The site on this target, a nucleotidyltransferase family protein from Campylobacter sputorum, poses a problem of mixed chemistry. Its largely helical surface sets leucines, isoleucine and tyrosines among lysines and acidic residues, so a binder has to cover greasy patches without stranding the charges beside them. All structures and outcomes here are computational predictions, and none comes from an assay.

Target sequence: MLTKDDILKYLSEIKPLLQKDGIKEIGLFESYAIGEEETNSDVDLVVFTEKEFLDRLKGIDCILYFENLREKISKDLNKPVDLVKVFQKKN

Starting nanobody: EVQLVESGGGLVQTGDSLRLSCAASGSLSDYFTHAWFRQAPGKQRELVARVVAGGITSYADFAKVRFTISRDTAKQTVYLQMSSLRPEDTAVYYCAVSGVTGEYWGQGTQVTVSS

Folding the sequences together gives this model.
Amino acid sequence: MLTKDDILKYLSEIKPLLQKDGIKEIGLFESYAIGEEETNSDVDLVVFTEKEFLDRLKGIDCILYFENLREKISKDLNKPVDLVKVFQKKN
Amino acid sequence: EVQLVESGGGLVQTGDSLRLSCAASGSLSDYFTHAWFRQAPGKQRELVARVVAGGITSYADFAKVRFTISRDTAKQTVYLQMSSLRPEDTAVYYCAVSGVTGEYWGQGTQVTVSS
Repeated sequence: MLTKDDILKYLSEIKPLLQKDGIKEIGLFESYAIGEEETNSDVDLVVFTEKEFLDRLKGIDCILYFENLREKISKDLNKPVDLVKVFQKKN
Repeated sequence: EVQLVESGGGLVQTGDSLRLSCAASGSLSDYFTHAWFRQAPGKQRELVARVVAGGITSYADFAKVRFTISRDTAKQTVYLQMSSLRPEDTAVYYCAVSGVTGEYWGQGTQVTVSS
């Protein structure tokens, strides 16, 4: 059974790879974050990134990137994944 | 991009063990997933085993008891330890790695198990 700790370890290891692509942070949200997961529970994730990074991507490339990320994580964890994107201004 | 080279295949007998190796030309830690697939003649390519970031492993039903995937990050190599081999395990075995958008495959190594 996939646990909160399993997901957090996975996220911590992929985070540096995502940061190379321009993602600031990725985090676990909702049912897995509070330890109330069920076998069939979705994995809810939030991704933080800079607006300037995504302004440089063409629209279709941006959509494809996040859909590919969602699908990749879903396959890796063998769970449905919902991915919420948050865009932040660069400091 | 990474180059992957499989080795360790060959002709063996039923019941034998065999260790496949997949040497990577770059860092394995640059990828989310490291996997072995196989393709028997006339069949579709199928997952054998994979390990993802964080060390989570998964196996096809036929492999759960008999095969083990592992990694040696110092050698940039992924292994598939196969035991209790059967004629139905005869196939070309492929190593693969993947990230957000890219998938990279080796050329494959033939495993043939005689009765």

Numbering runs sequentially along each chain, not by an antibody scheme. Every change is in the binder, and each step is built on and compared with the best design so far, the reference.

## Step 1: positions 54, 56 and 100

The changes are G54Y+I56R+V100L. In the binder's CDR2, the Gly54 backbone hydrogen-bonds to target Glu13, and Ile56 grazes Leu2, Asp6 and Leu77. In CDR3, Val100 rests on target Tyr65, Asn68 and Leu69. When these changes are applied, predicted binding weakens sharply. No reliable pose emerges. A ring may not fit where glycine approaches the helix, but any of the three could be responsible.

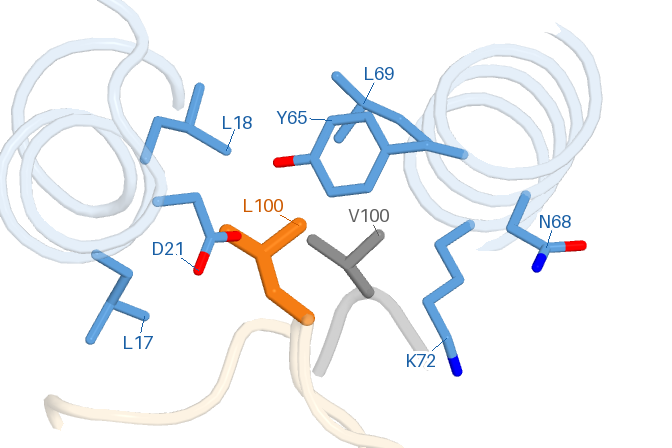
V100L near Tyr65, Asn68 and Leu69, with the old side chain gray, the new one orange and target residues blue. In every panel, a dashed line is a polar contact in that particular model; the text follows the consensus of the predictions, so the two can differ.

## Step 2: positions 29, 52 and 53

In S29I+V52I+A53G, the binder's CDR1 Ser29 only brushes target Leu17, while Val52 and Ala53 in CDR2 lie against Tyr10, the valine also reaching Asp76. In silico, affinity falls far below the reference. The docking is too uncertain to read, though adding one carbon and removing another could spoil a close fit around Tyr10.

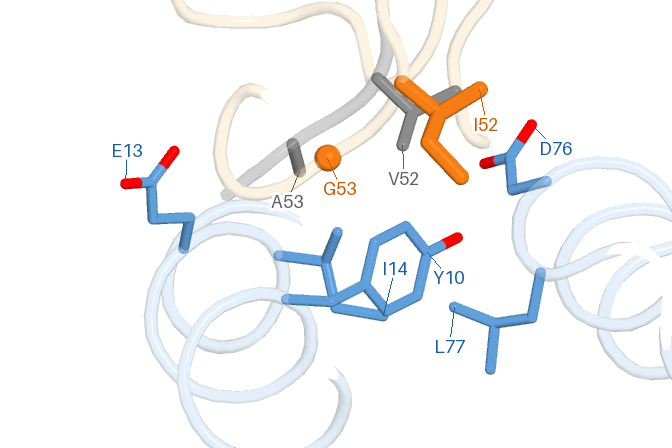
V52I+A53G laid onto the reference pose, near Tyr10 and Asp76.

## Step 3: positions 50, 53 and 56

R50K+A53W+I56K alters three CDR2 residues: Arg50, which hydrogen-bonds to the target's Lys75 backbone, Ala53 on Tyr10, and the lightly engaged Ile56. The combination appears strongly detrimental to predicted binding. The binder has no convincing placement. Tryptophan in an alanine's space is a plausible cause, although nothing isolates it.

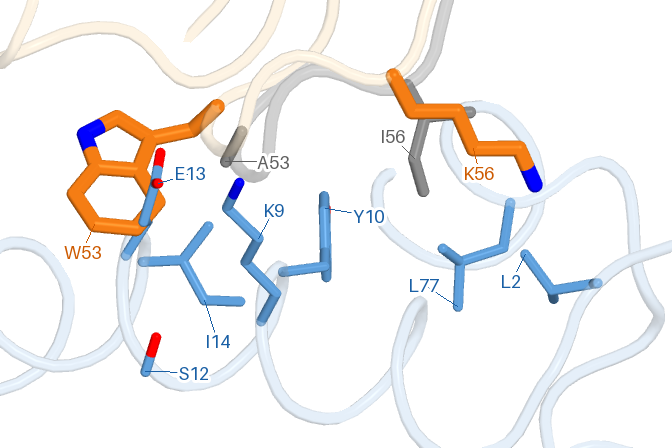
A53W+I56K laid onto the reference pose, near Leu2, Tyr10 and Leu77.

## Step 4: positions 29, 32 and 54

S29V+F32Y+G54Q replaces the peripheral Ser29, Gly54 at target Glu13, and CDR1's Phe32, which nestles among target Ile14, Leu17, Leu69 and Lys72. This binder is a far weaker predicted hit than the reference. Without a dependable pose, I can only suspect a hydroxyl buried in greasy surroundings, or crowding at position 54.

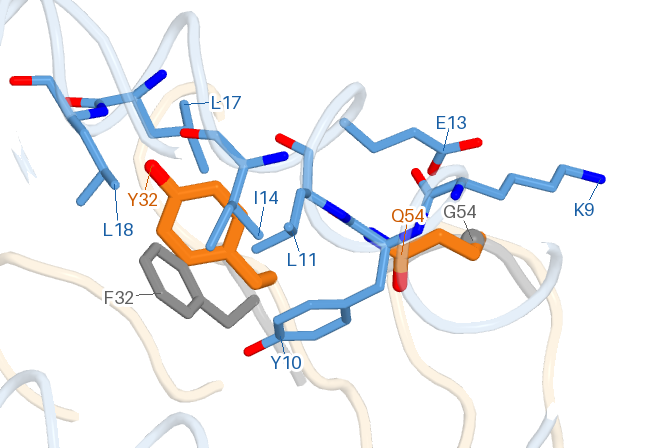
F32Y+G54Q laid onto the reference pose, near Glu13, Ile14 and Leu17.

## Step 5: position 52

V52Y replaces the valine that sits against target Tyr10 and Asp76. Under this change, computed affinity goes down steeply. One substitution is enough to leave the pose unresolved, probably because the space suits a compact side chain and cannot take a ring.

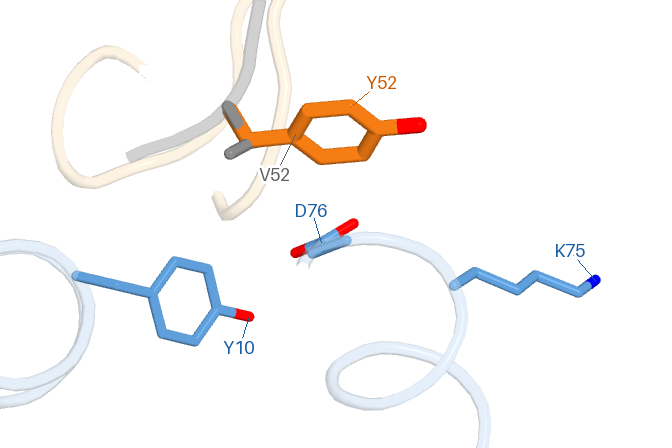
V52Y near Tyr10, Lys75 and Asp76.

## Step 6: positions 100 and 102

V100I+G102D falls in CDR3, where Val100 covers target Tyr65, Asn68 and Leu69, and Gly102 has no stable partner. Once both are in the sequence, predicted affinity is higher, and this becomes the reference. Ile100 keeps the same neighbours, Asp102 makes no lasting contact, and binder Arg50 gains a salt bridge to target Asp76. Isoleucine's extra carbon may fill the patch better, though this step cannot separate the two changes.

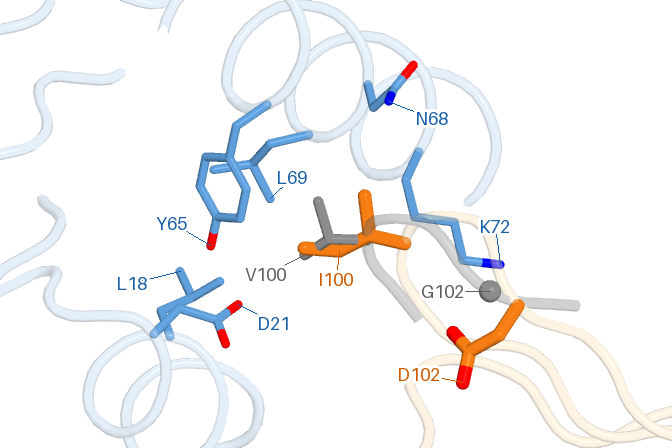
V100I+G102D, with Tyr65, Asn68 and Leu69 drawn.

## Step 7: positions 33, 50 and 54

T33D+R50Y+G54Y replaces three hydrogen-bonding residues. CDR1's Thr33 bonds to target Lys72 and Asp76, Arg50 engages Asp76 and the Lys75 backbone, and Gly54 meets Glu13. When these changes are applied, contact with the target is expected to weaken greatly. No credible complex forms. Removing a positive charge near Asp76 while adding a negative one is likely unfavorable, and bulk at 54 is again suspect.

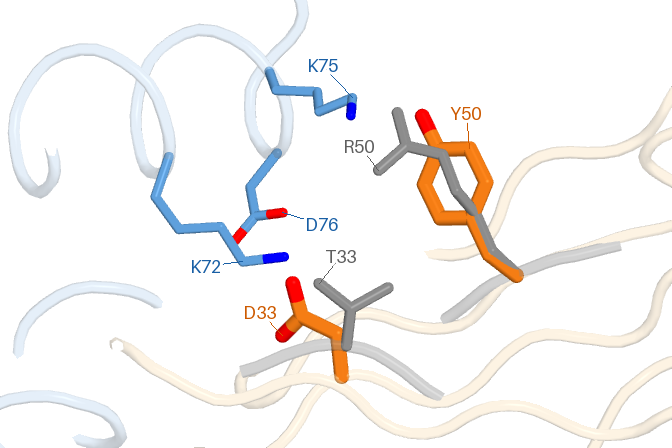
R50Y+T33D laid onto the reference pose, near Lys72, Lys75 and Asp76.

## Step 8: positions 29, 32 and 53

S29M+F32Y+A53Y changes Ser29 at the edge of target Leu17, Phe32 in its hydrophobic pocket, and Ala53 against Tyr10. In silico, affinity declines a long way relative to the reference. The pose is again uncertain. This resembles the earlier trouble with Tyr32 and with a large residue at 53, without showing which matters more.

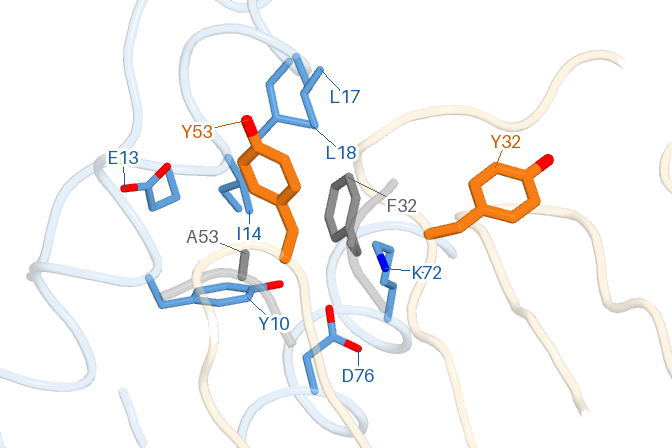
F32Y+A53Y near Tyr10, Ile14 and Leu17.

## Step 9: positions 52 and 99

V52Y+G99D replaces Val52, on target Tyr10 and Asp76, and CDR3's Gly99, which skims Lys72. The pair appears very detrimental to modelled binding. Tyr52 keeps Asp76 but loses Tyr10, and Asp99 still only skims Lys72. Binder Thr33 loses both hydrogen bonds and Arg50 its bond to Lys75, which a new salt bridge from binder Arg71 to target Glu13 does not offset. The ring probably pushes the binder out of register.

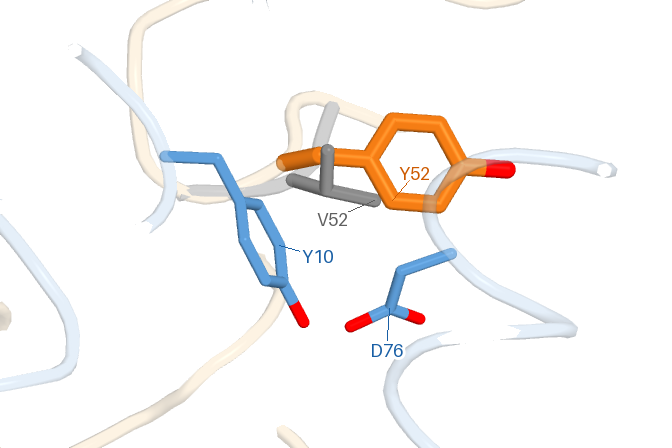
V52Y near Tyr10 and Asp76.

## Step 10: positions 30 and 98

In D30T+S98P, CDR1's Asp30 starts out salt-bridged to target Lys20, and CDR3's Ser98 hydrogen-bonded to Lys72. This binder is a much weaker predicted hit than the reference. Thr30 merely brushes Leu17, while Pro98 holds Lys72 through its backbone. Three other binder contacts disappear: Phe32 with Leu69, Thr101 with Asn68, and the Arg50 salt bridge to Asp76. Proline may reshape CDR3, and the lost charge pair at 30 may add to the cost.

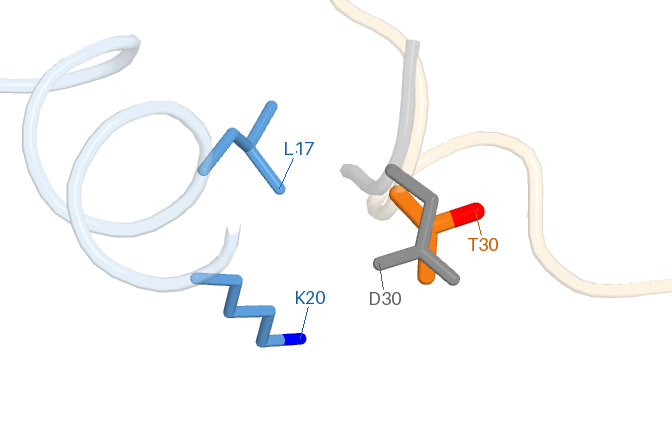
D30T near Leu17 and Lys20.

## Step 11: position 33

T33S removes a methyl group from the threonine that bonds to target Lys72 and Asp76. Under this change, predicted affinity goes up, and Ser33 is carried forward. It keeps only the Lys72 bond, and the salt bridge from binder Arg50 to Asp76 also goes, so the contacts do not explain the gain.

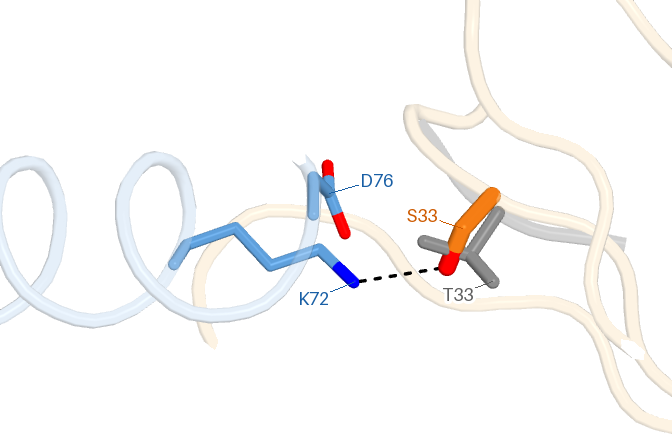
T33S near Lys72 and Asp76.

## Step 12: position 100

I100V shortens the isoleucine lying on target Tyr65, Asn68 and Leu69. Once valine is back in the sequence, computed affinity is lower. It touches the same three residues, and binder Phe32 even picks up target Leu18. This isolates isoleucine's advantage, which I attribute to fuller packing on the same patch.

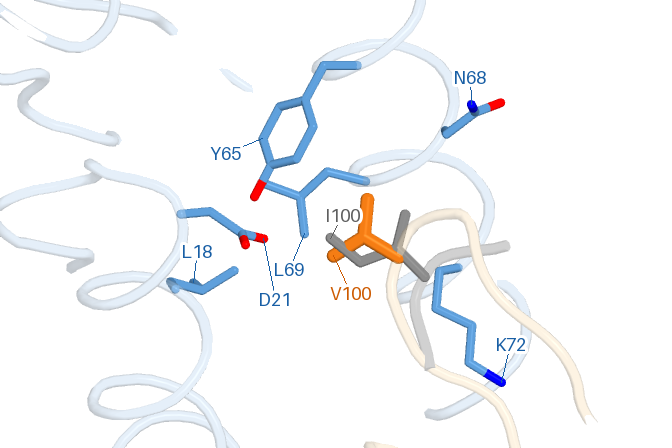
I100V near Leu18, Tyr65, Asn68 and Leu69.

## Step 13: positions 50, 56 and 102

R50K+I56W+D102T replaces Arg50, bonded to the target's Lys75 backbone, Ile56, now resting on Asp6, and Asp102, which has no steady partner. When these changes are applied, binding is predicted to strengthen, and all three enter the reference.

Lys50 hydrogen-bonds to Asn78 and the backbones of Lys75 and Asp76, and lies against Asp76. Trp56 spreads over Leu2, Asp6, Leu77 and Asn78, while Thr102 stays unengaged. Binder Ser33 gains a bond to target Asp76, and binder Ser58 one to Asn78. The amine seems well suited to the carbonyls at the helix end, and the indole to the leucines, but the credit cannot be divided. Lys50 also features in step 3, so that loss probably owes more to its companions.

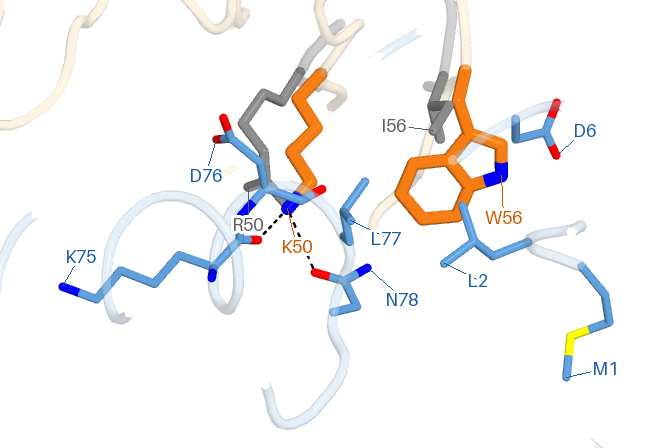
I56W+R50K near Leu2, Asp6, Lys75, Asp76, Leu77 and Asn78.

## Step 14: positions 53 and 58

A53S+S58D changes Ala53, against target Tyr10, and CDR2's Ser58, bonded to Asn78. In silico, affinity is about on par with the reference, which stays in place. Both new residues keep those contacts, although Lys50 no longer packs against Asp76, nor Trp56 against Asn78. Serine is presumably small enough for 53, and aspartate can still accept a hydrogen bond.

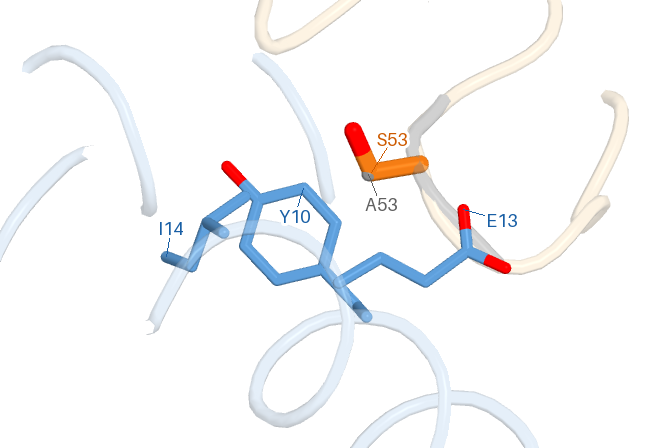
A53S near Tyr10, Glu13 and Ile14.

## Step 15: positions 54 and 98

G54V+S98W replaces Gly54, whose backbone meets target Glu13, and Ser98, a partner of Lys72. The pair appears severely detrimental to predicted binding. No trustworthy pose remains. Valine may strain a turn that needs glycine, while tryptophan trades a small hydroxyl for considerable bulk.

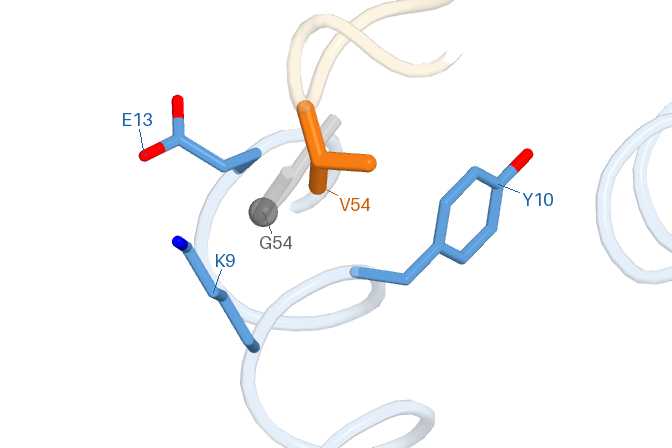
G54V near Lys9, Tyr10 and Glu13.

## Step 16: positions 30 and 100

D30L+I100D changes Asp30, by now only grazing target Leu17, and Ile100, on Tyr65, Asn68 and Leu69. This binder is a far weaker predicted hit than the reference. Its placement is unresolved. A carboxylate on that largely nonpolar patch seems the likelier cause, though Leu30 may contribute.

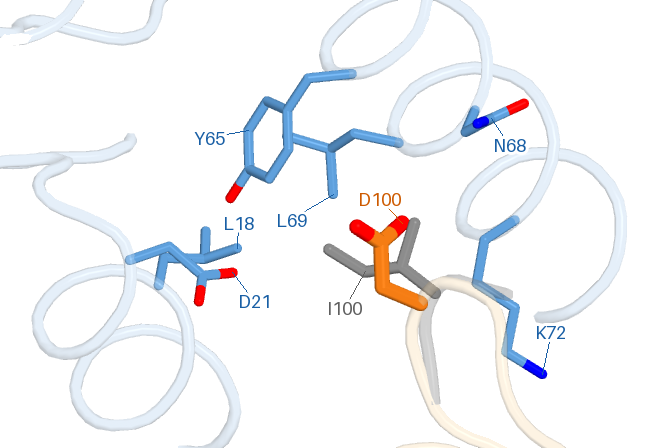
I100D laid onto the reference pose, near Tyr65, Asn68 and Leu69.

## What the target wants

The best design overall comes from step 13 and carries T33S+R50K+I56W+V100I+G102T. Its interface is confidently modelled, and it is predicted to bind far better than the start.

Final nanobody: EVQLVESGGGLVQTGDSLRLSCAASGSLSDYFSHAWFRQAPGKQRELVAKVVAGGWTSYADFAKVRFTISRDTAKQTVYLQMSSLRPEDTAVYYCAVSGITTEYWGQGTQVTVSS

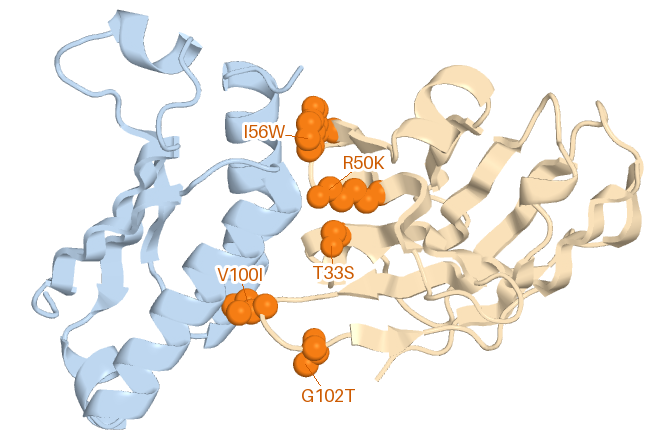
The whole final complex, with the target pale blue, the binder pale orange and side chains that differ from the start as orange spheres.

The predictions favor three hydrophobic anchors on the binder: Phe32 among target Ile14, Leu17, Leu69 and Lys72; Trp56 over Leu2 and Leu77; and isoleucine rather than valine at 100, on Tyr65 and Leu69, with Thr101 alongside on Asn68. Between them, they favor serines at binder positions 33 and 98 for target Lys72, with Ser33 also reaching Asp76. Lys50 serves the stretch from target Lys75 to Asn78, helped by a small hydrogen-bonding residue at 58.

Facing target Tyr10 and Glu13, the binder fares best staying small, with Val52, alanine or serine at 53, and Gly54. Tyrosine at 52 is the clearest thing to avoid. Rings at 53, any replacement of Gly54, Tyr32, proline or tryptophan at 98, and aspartate at 33 or 100 also look unfavorable, although each appears only alongside other changes.